The binder covered a patch of β-strands and adjoining loops on a cupin type-2 domain-containing protein. Glycines left much of the backbone accessible there, with a few aliphatic side chains between them and several acidic residues around the edge.

Target sequence: MIRNFYNCDKEVDNNSHDGVGSIDIYRAFRRKDFDGAWDFAIRVIMPPGSSMGDHSHENDEEMYIILKGEGSMIIEGETKRVIAGDMIVNKRFGTHGLLNDSTEDIELLIIQASLK

Starting minibinder, 94 residues: NLEKQVENLEKNVKPAKDQLEALQAGKGGPLQFAILRQRLQMVKGQIKRLQKAIKKSKASKAAKKRMRKRIKVLAKQRKEMKKAGEELEALAAQ

The predicted pose of the binder on its target:
């Protein structure tokens, strides 16, 4: 199965995880598309001033892959700068959030897998 | 590591305070108000989770009391900054 994340329908997520503003989500793959542990694979566009709020995970892990832009990521309570090319593992039962506190869009991929 | 997480929370409040002070000095526009809101919402989420983690922890009663006192100060500061930012943004929109 082959899909292009530039050719997916746009979904708008308002106040993502109790964050600020709206972000655009392009779902390349959904849970039903996988036989294994993967839950989804998506492309996300975050305009300046938008955020995904700090939130906790259950028994799943997410990988963030920053394609363009920069911002502030909170991982396990610690704030770190992220830039294009960064890859982040948000571990199960942990917490994370992402702020676009820059003047440019952040573009990232998010891939999530469940354990058990 | 709860003490470290309280320390991280204190560090995360600083940028929000700096952003509010800049806006109060007339420096910034709609994006800077959005950035202030971002930071304050992030701190709110961290406070809620940390309070829950402290309640369930095996730390001593004395250690829990010290950490809760520090968090209570930060929660008050966040609420005050949120109110000040909203009032200032409303005035700037006139």
């Amino acid at each position: 199965m082959i899909r292009n994340f530039y050719n997916c329908d746009k979904e708008v997520d308002n106040n993502s995880h109790d964050g600020v503003g709206s972000i655009d989500i392009y779902r390349a793959f959904r849970r039903k598309d996988f036989d294994g542990a993967w839950d989804f694979a998506i492309r996300v566009i975050m305009p300046p001033g938008s955020s995904m709020g700090d939130h906790s995970h259950e028994n799943d892990e997410e990988m963030y892959i920053i394609l363009k832009g920069e911002g502030s990521m909170i991982i396990e309570g610690e704030t770190k700068r992220v830039i294009a090319g960064d890859m982040i593992v948000n571990k199960r039962f942990g917490t994370h959030g992402l702020l676009n506190d820059s003047t440019e869009d952040i573009e990232l991929l998010i891939i999530q897998a469940s354990l058990k | 590591n709860l003490e470290k997480q309280v320390e991280n929370l204190e560090k995360n409040v600083k940028p929000a305070k700096d952003q509010l002070e800049a806006l109060q000095a007339g420096k910034g526009g709609p994006l800077q108000f959005a950035i202030l809101r971002q930071r304050l919402q992030m701190v709110k989420g961290q406070i809620k989770r940390l309070q829950k983690a402290i309640k369930k922890s095996k730390a001593s009663k004395a250690a829990k009391k010290r950490m809760r006192k520090r968090i209570k100060v930060l929660a008050k500061q966040r609420k005050e900054m949120k109110k000040a930012g909203e009032e200032l943004e409303a005035l700037a929109a006139q």

All structures and effects given here came from computational prediction, and real binding may differ.

At the start, binder helix 2 supplied most of the interface, running from L31, beside target P48 and T103, through Q38 and M42 to R49, which formed a salt bridge with target D54. Helix 1 added N8 and N12 along target G77, E78 and T79. Each step made one or more substitutions in the running best, and these were carried forward only if the design improved.

Step 1, Q19A/Q38S, was predicted to be advantageous. Binder Q38 had hydrogen-bonded to the backbone of target G49, S50 and N100. The smaller serine kept the G49 bond, still rested against target V20 and L99, and added a bond to target S51. Nearby, binder R39 reached target L99 and binder M42 reached target L98. A short side chain may have let the helix settle better, though its effect was not separated from that of Q19A, which lay outside the interface. Both substitutions were kept.

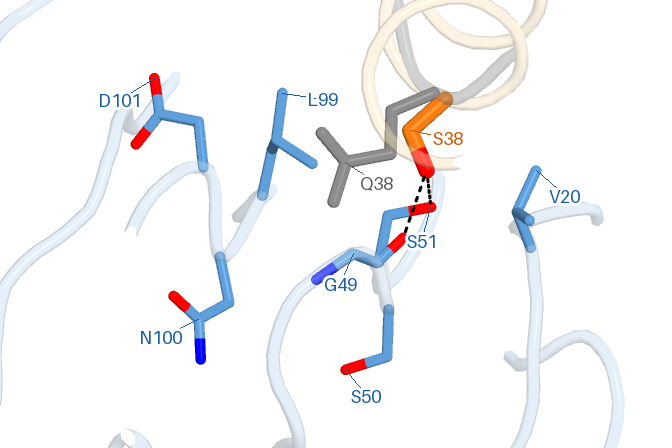
Q38S beside target V20, G49, S51 and L99, with the old side chain gray, the new one orange and target residues blue. Throughout, dashed lines are the polar contacts of just the one model drawn; the description keeps to bonds found in a majority of the models.

Step 2 introduced K27E/A34M, and the prediction was again advantageous. Binder A34 had touched only target G49, whereas methionine extended across V20, G49 and S50. Its long, flexible, nonpolar side chain plausibly covered surface that alanine could not reach. Binder position 27, in a loop, had no lasting contact in either form, but was not tested alone. The pair joined the running best.

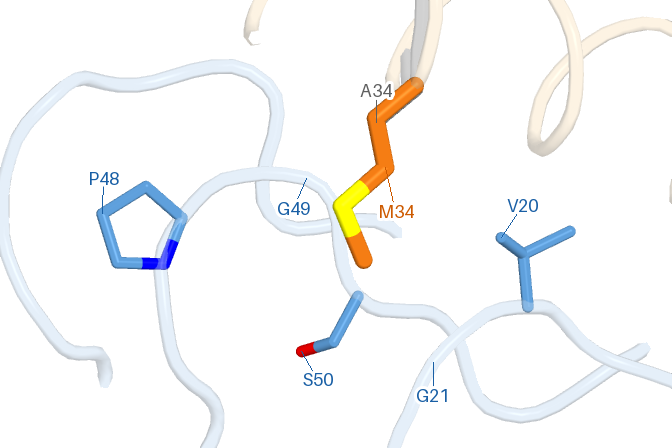
A34M with target V20, G49 and S50.

Q32E, in step 3, was predicted to be severely damaging. Neither glutamine nor glutamate at this helix 2 position held a contact with the target, yet the binder adopted a different pose. Extra negative charge may have been unwelcome near an acidic surface, but the contacts did not explain the result.

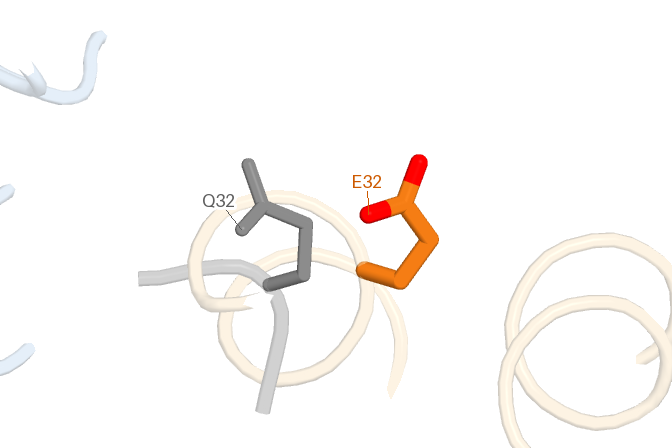
Q32E, with the old binder laid onto the new pose and no target residue near enough to draw.

In step 4, N12E/I47V was predicted to be highly damaging. Binder N12 had hydrogen-bonded to target T79 and the backbone of G77, while binder I47 had no regular partner on the target. The variant could not be placed reliably, so there were no new contacts to compare, and this step alone could not assign the blame.

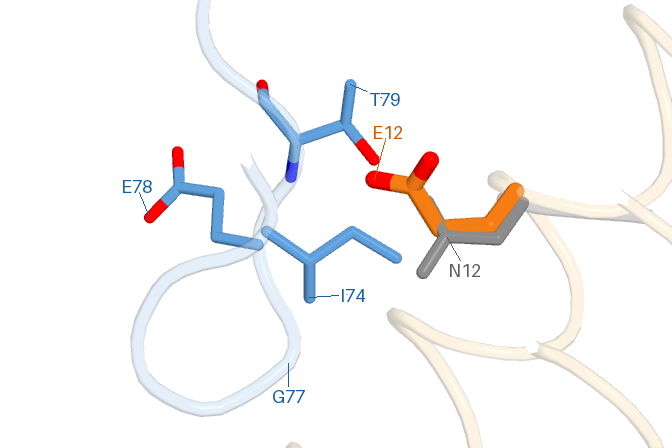
N12E near target G77, E78 and T79, with the variant laid onto the earlier design's pose.

Step 5 tried R37G/R49Q, a strongly damaging pair according to the prediction. Binder R37 had leaned on target V20, and binder R49 had engaged target D54 through both its carboxylate and its backbone. The pose changed, and neither replacement maintained a contact. Loss of the salt bridge and the helix-weakening effect of glycine were both possible causes.

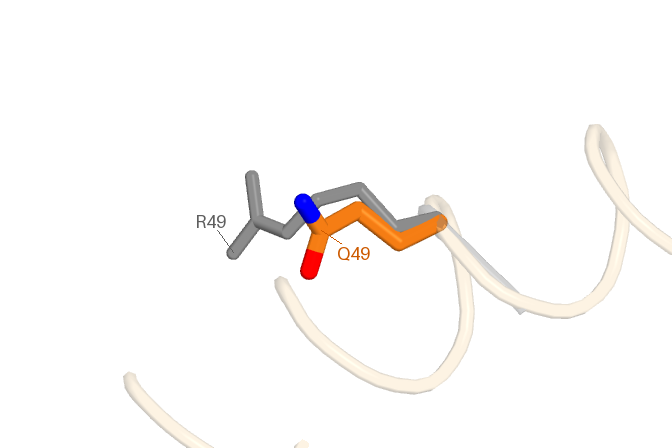
R49Q, with the old binder superposed on the new pose and no target residue within drawing range.

N12E by itself, step 6, was predicted to be severely damaging. As in step 4, no dependable pose emerged to replace the one in which binder N12 bonded to target G77 and T79. The glutamate was therefore enough to disrupt this version of the binder without I47V.

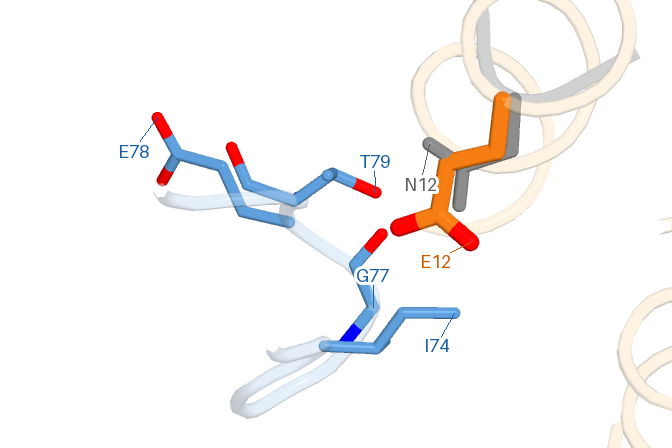
N12E overlaid on the earlier design's pose, beside target I74, G77, E78 and T79.

Step 7 combined M34V/Q41I/R49D and was predicted to be very damaging. The binder's placement became uncertain, and each substitution offered a possible reason. Valine lacked the reach of binder M34, isoleucine could not reproduce the hydrogen bond from binder Q41 to the backbone of target D18, and aspartate put a like charge where binder R49 had paired with target D54.

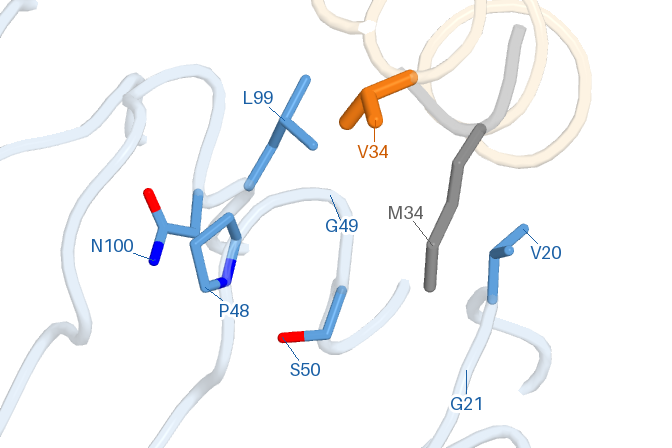
M34V near target V20, G49 and S50, with the variant placed in the earlier design's pose.

For N8H/R49V in step 8, the predicted effect was strongly damaging. Binder N8 had lain against target G77 and E78, and binder R49 against target D54 and H55. The variant sat differently, with neither new residue in sustained contact. Removing R49 had again accompanied a large loss, although always alongside other substitutions. The step 2 design remained the running best.

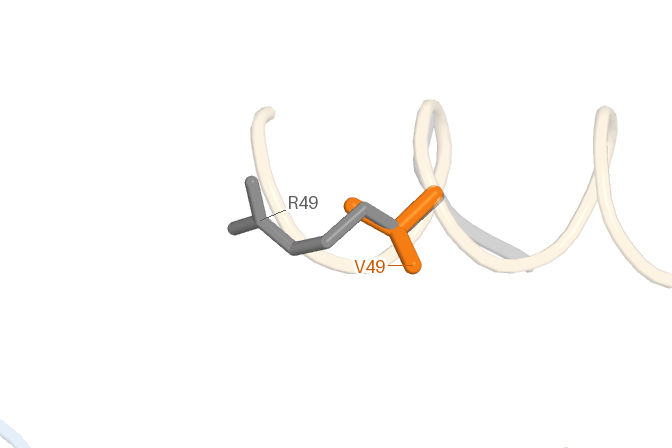
R49V, with the old binder laid onto the new pose and no target residue close enough to show.

Step 9, P15E/R39M/I47V, was predicted to be advantageous. Binder R39 gave up its salt bridge with target D101, and the methionine only grazed target L99, so that charge pair was evidently dispensable here. Binder positions 15 and 47 stayed out of the interface, while a new salt bridge linked binder K44 to target D18. Replacing a proline may have steadied helix 1, but no single substitution could be credited. All three were carried forward.

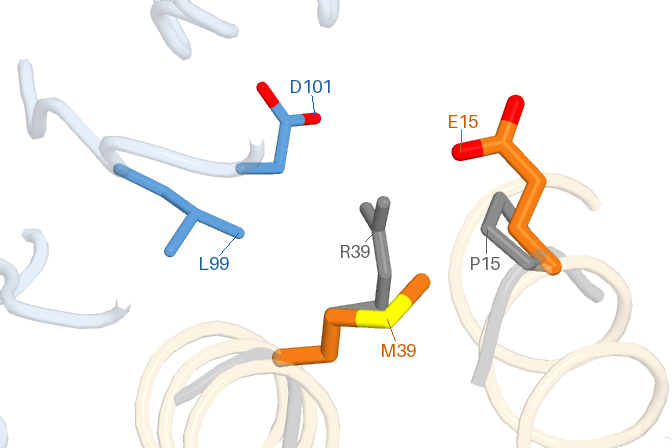
R39M and P15E, shown with target L99 and D101.

I35Y/M42Q followed in step 10 and was predicted to be highly damaging. Binder M42 had nestled among target G53, D54, I74, G97, L98 and L99. Glutamine hydrogen-bonded to the backbone of target M52 and D54 but left the G97 to L99 stretch. Binder Y35 kept the contact with target D101 and added G49 and a backbone bond to S102, while binder M34 lost target V20 and S50. The new polar contacts apparently did not repay the lost nonpolar packing.

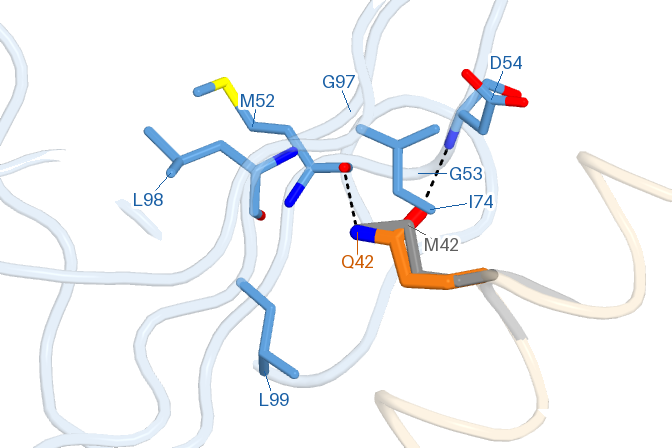
M42Q among target M52, G53, D54, I74 and L99.

The prediction for step 11, S38D, was severely damaging. Aspartate retained the contacts with target V20 and L99 and the bond to S51, but not the bond to the G49 backbone. Binder L31, M34 and Q41 also lost interactions. A serine hydroxyl can donate a hydrogen bond and a carboxylate cannot, and holding a charge between nonpolar side chains was probably costly as well.

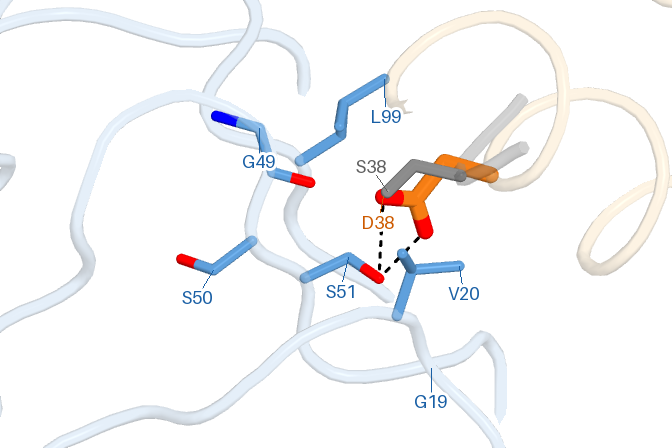
S38D with target V20, G49, S51 and L99.

Step 12 made N8Q, which was predicted to be tolerated, leaving the design about level. The longer amide shifted from target G77 and E78 to E78 and T79, and binder Q5 took up the contact with G77. This looked like a redistribution of similar interactions, and the running best kept N8.

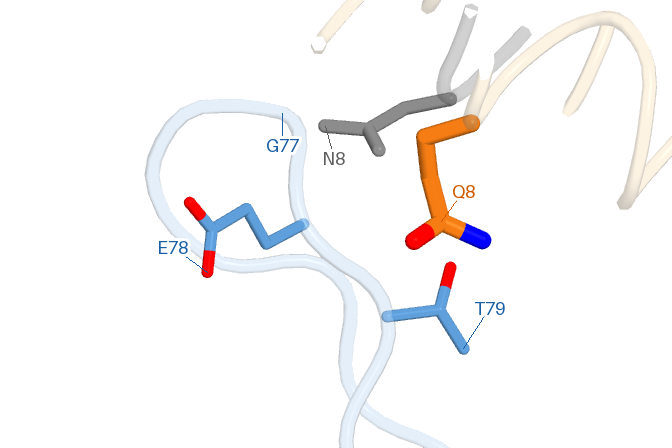
N8Q alongside target G77, E78 and T79.

M34K/M42F, in step 13, was predicted to be damaging. Binder K34 still met target V20 and G49 but no longer S50. Binder F42 occupied much the same site as methionine, exchanging target D54 for S51. Preserving that nonpolar packing may explain why the loss was smaller than in step 10, though both steps included a second substitution.

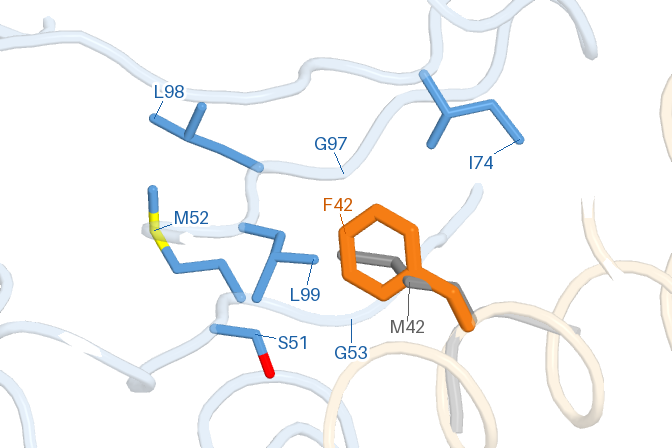
M42F among target S51, G53, I74, G97, L98 and L99.

Step 14 paired M34Y/S38I, with a strongly damaging predicted effect. No trustworthy arrangement of the complex was found. Binder M34 and S38 had shared the surface around target V20 and G49, and enlarging both may have crowded it. Isoleucine also lacked the hydroxyl with which serine could bond to target G49 and S51.

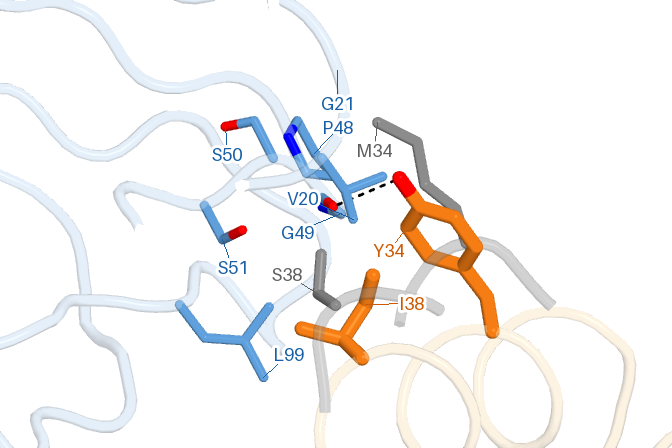
S38I and M34Y laid onto the earlier design's pose, near target V20, G49, S51 and L99.

In step 15, I35Q alone was predicted to be very damaging. Glutamine stayed against target D101 and gained a hydrogen bond to the backbone of target S102. Helix 1 gained contacts too, while binder Q46 lost its bond to the backbone of target G77. These changes did not readily account for so large a loss, though the site may have preferred a compact nonpolar side chain. The step 9 design stood.

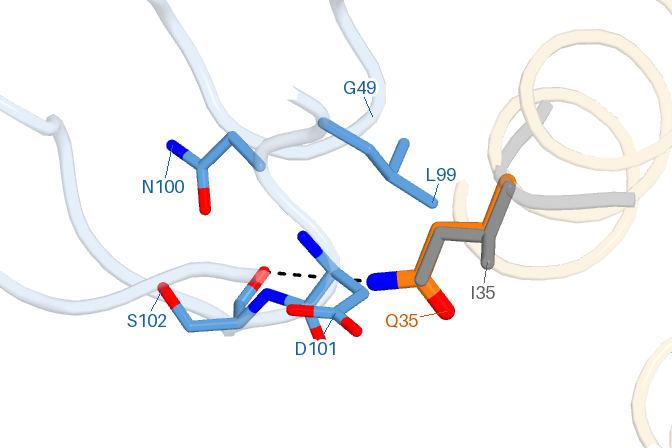
I35Q next to target D101 and S102.

Step 16 returned to N12E, and it was predicted to be advantageous. Binder E12 kept the hydrogen bond to target T79 and also lay against that residue. Binder N8 gained bonds to the backbone of target G77 and T79, and binder Q5 met G77. In exchange, binder M42 lost target L99 and binder Q46 lost its bond to target G77. The same substitution had been severely damaging in step 6, and the only difference in sequence was P15E/R39M/I47V. Perhaps removing the nearby proline let helix 1 present the glutamate differently, but that was not isolated. N12E entered the running best.

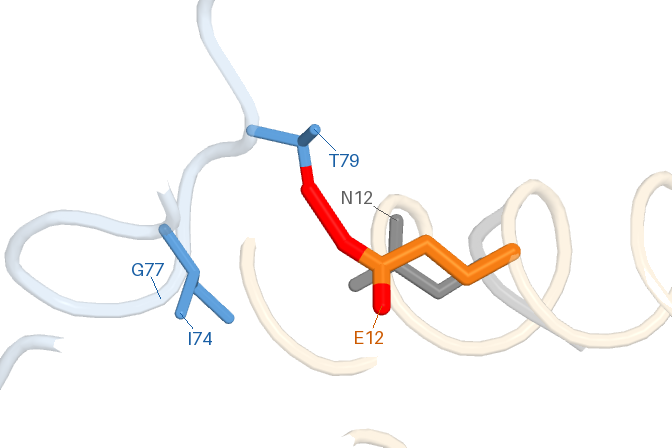
N12E with target I74, G77 and T79.

E12R/L31Y/M34Y, step 17, was predicted to be highly damaging. Binder R12 touched target T79 without hydrogen-bonding to it, and binder N8 lost bonds to target G77 and T79. Binder Y31 kept target P48 and T103 and bonded to the S102 backbone, while binder Y34 traded target S50 for P48. Either the weakened helix 1 network or the bulk of the rings could have been responsible.

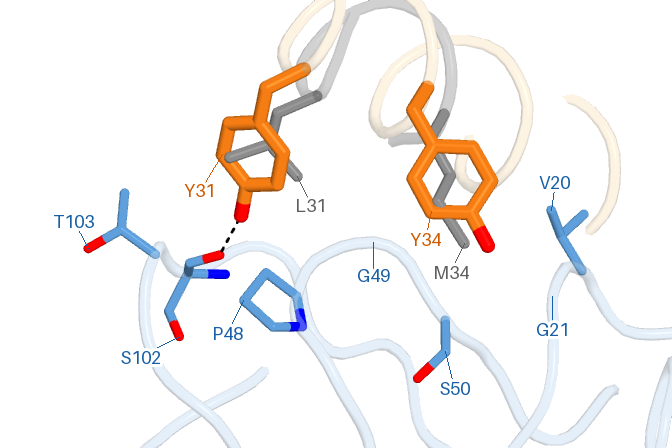
M34Y and L31Y with target V20, P48, G49, S102 and T103.

Step 18 brought N8T/R49Y, predicted to be severely damaging. Threonine merely brushed target T79, where binder N8 had been hydrogen-bonded to both G77 and T79. Binder Y49 lay against target E76, G77 and T95 and bonded to the E76 backbone, but the salt bridge to target D54 was gone. Both helices thus lost a polar attachment, and either loss may have mattered.

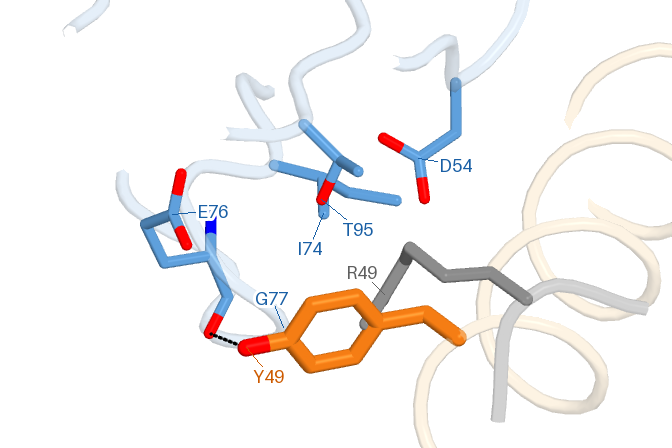
R49Y with target D54, E76, G77 and T95.

With N8H alone in step 19, the prediction was damaging. Histidine kept only a contact with target E78 and lost the asparagine's hydrogen bonds to target G77 and T79. The ring presumably could not match the small amide's geometry along this stretch of backbone, and the substitution was dropped.

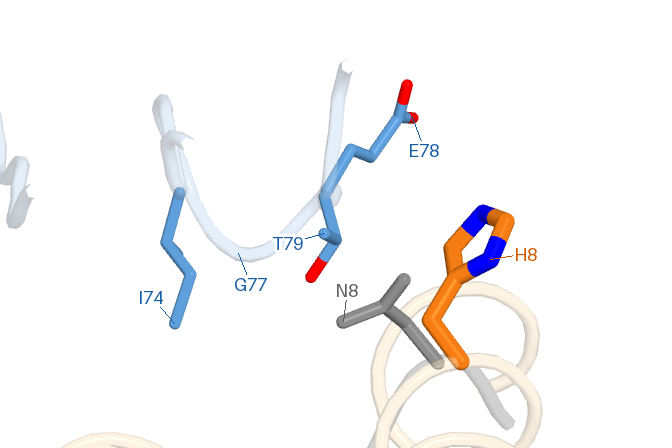
N8H beside target G77, E78 and T79.

The best design overall came from step 16 and carried N12E/P15E/Q19A/K27E/A34M/Q38S/R39M/I47V. It was predicted to be far better than the starting binder, and its interface was modelled with confidence.

Final sequence: NLEKQVENLEKEVKEAKDALEALQAGEGGPLQFMILRSMLQMVKGQVKRLQKAIKKSKASKAAKKRMRKRIKVLAKQRKEMKKAGEELEALAAQ

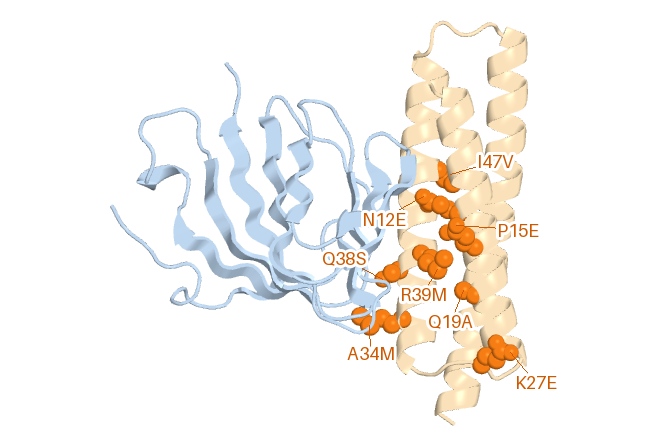
The whole final complex, with the target pale blue, the binder pale orange and side chains that differ from the start as orange spheres.

The predictions favored a binder whose helix 2 laid aliphatic side chains over the target's glycine-rich strands and nearby loops: L31 on target P48 and T103, M34 across target V20, G49 and S50, I35 against target D101, and M42 among target G53, I74, G97 and L98. In their midst, binder position 38 was best served by a small, neutral serine bonding to target G49 and S51. Polar residues held the margins, with binder Q41 and K44 at target D18 and binder R49 at target D54 and T95. On helix 1, the predictions favored an amide at position 8 and a hydrogen-bonding partner for target T79 at position 12, where glutamate helped only once P15E/R39M/I47V was present.

Among single substitutions in the binder, the predictions disfavored aspartate at 38, glutamate at 32, glutamine at 35 and histidine at 8. Combined substitutions argued, less directly, against replacing R49, M34 or M42 and against bulky residues at 31 or 38. An added hydrogen bond was no guarantee of a predicted gain, since every variant that acquired one to the backbone of target S102 fared far worse.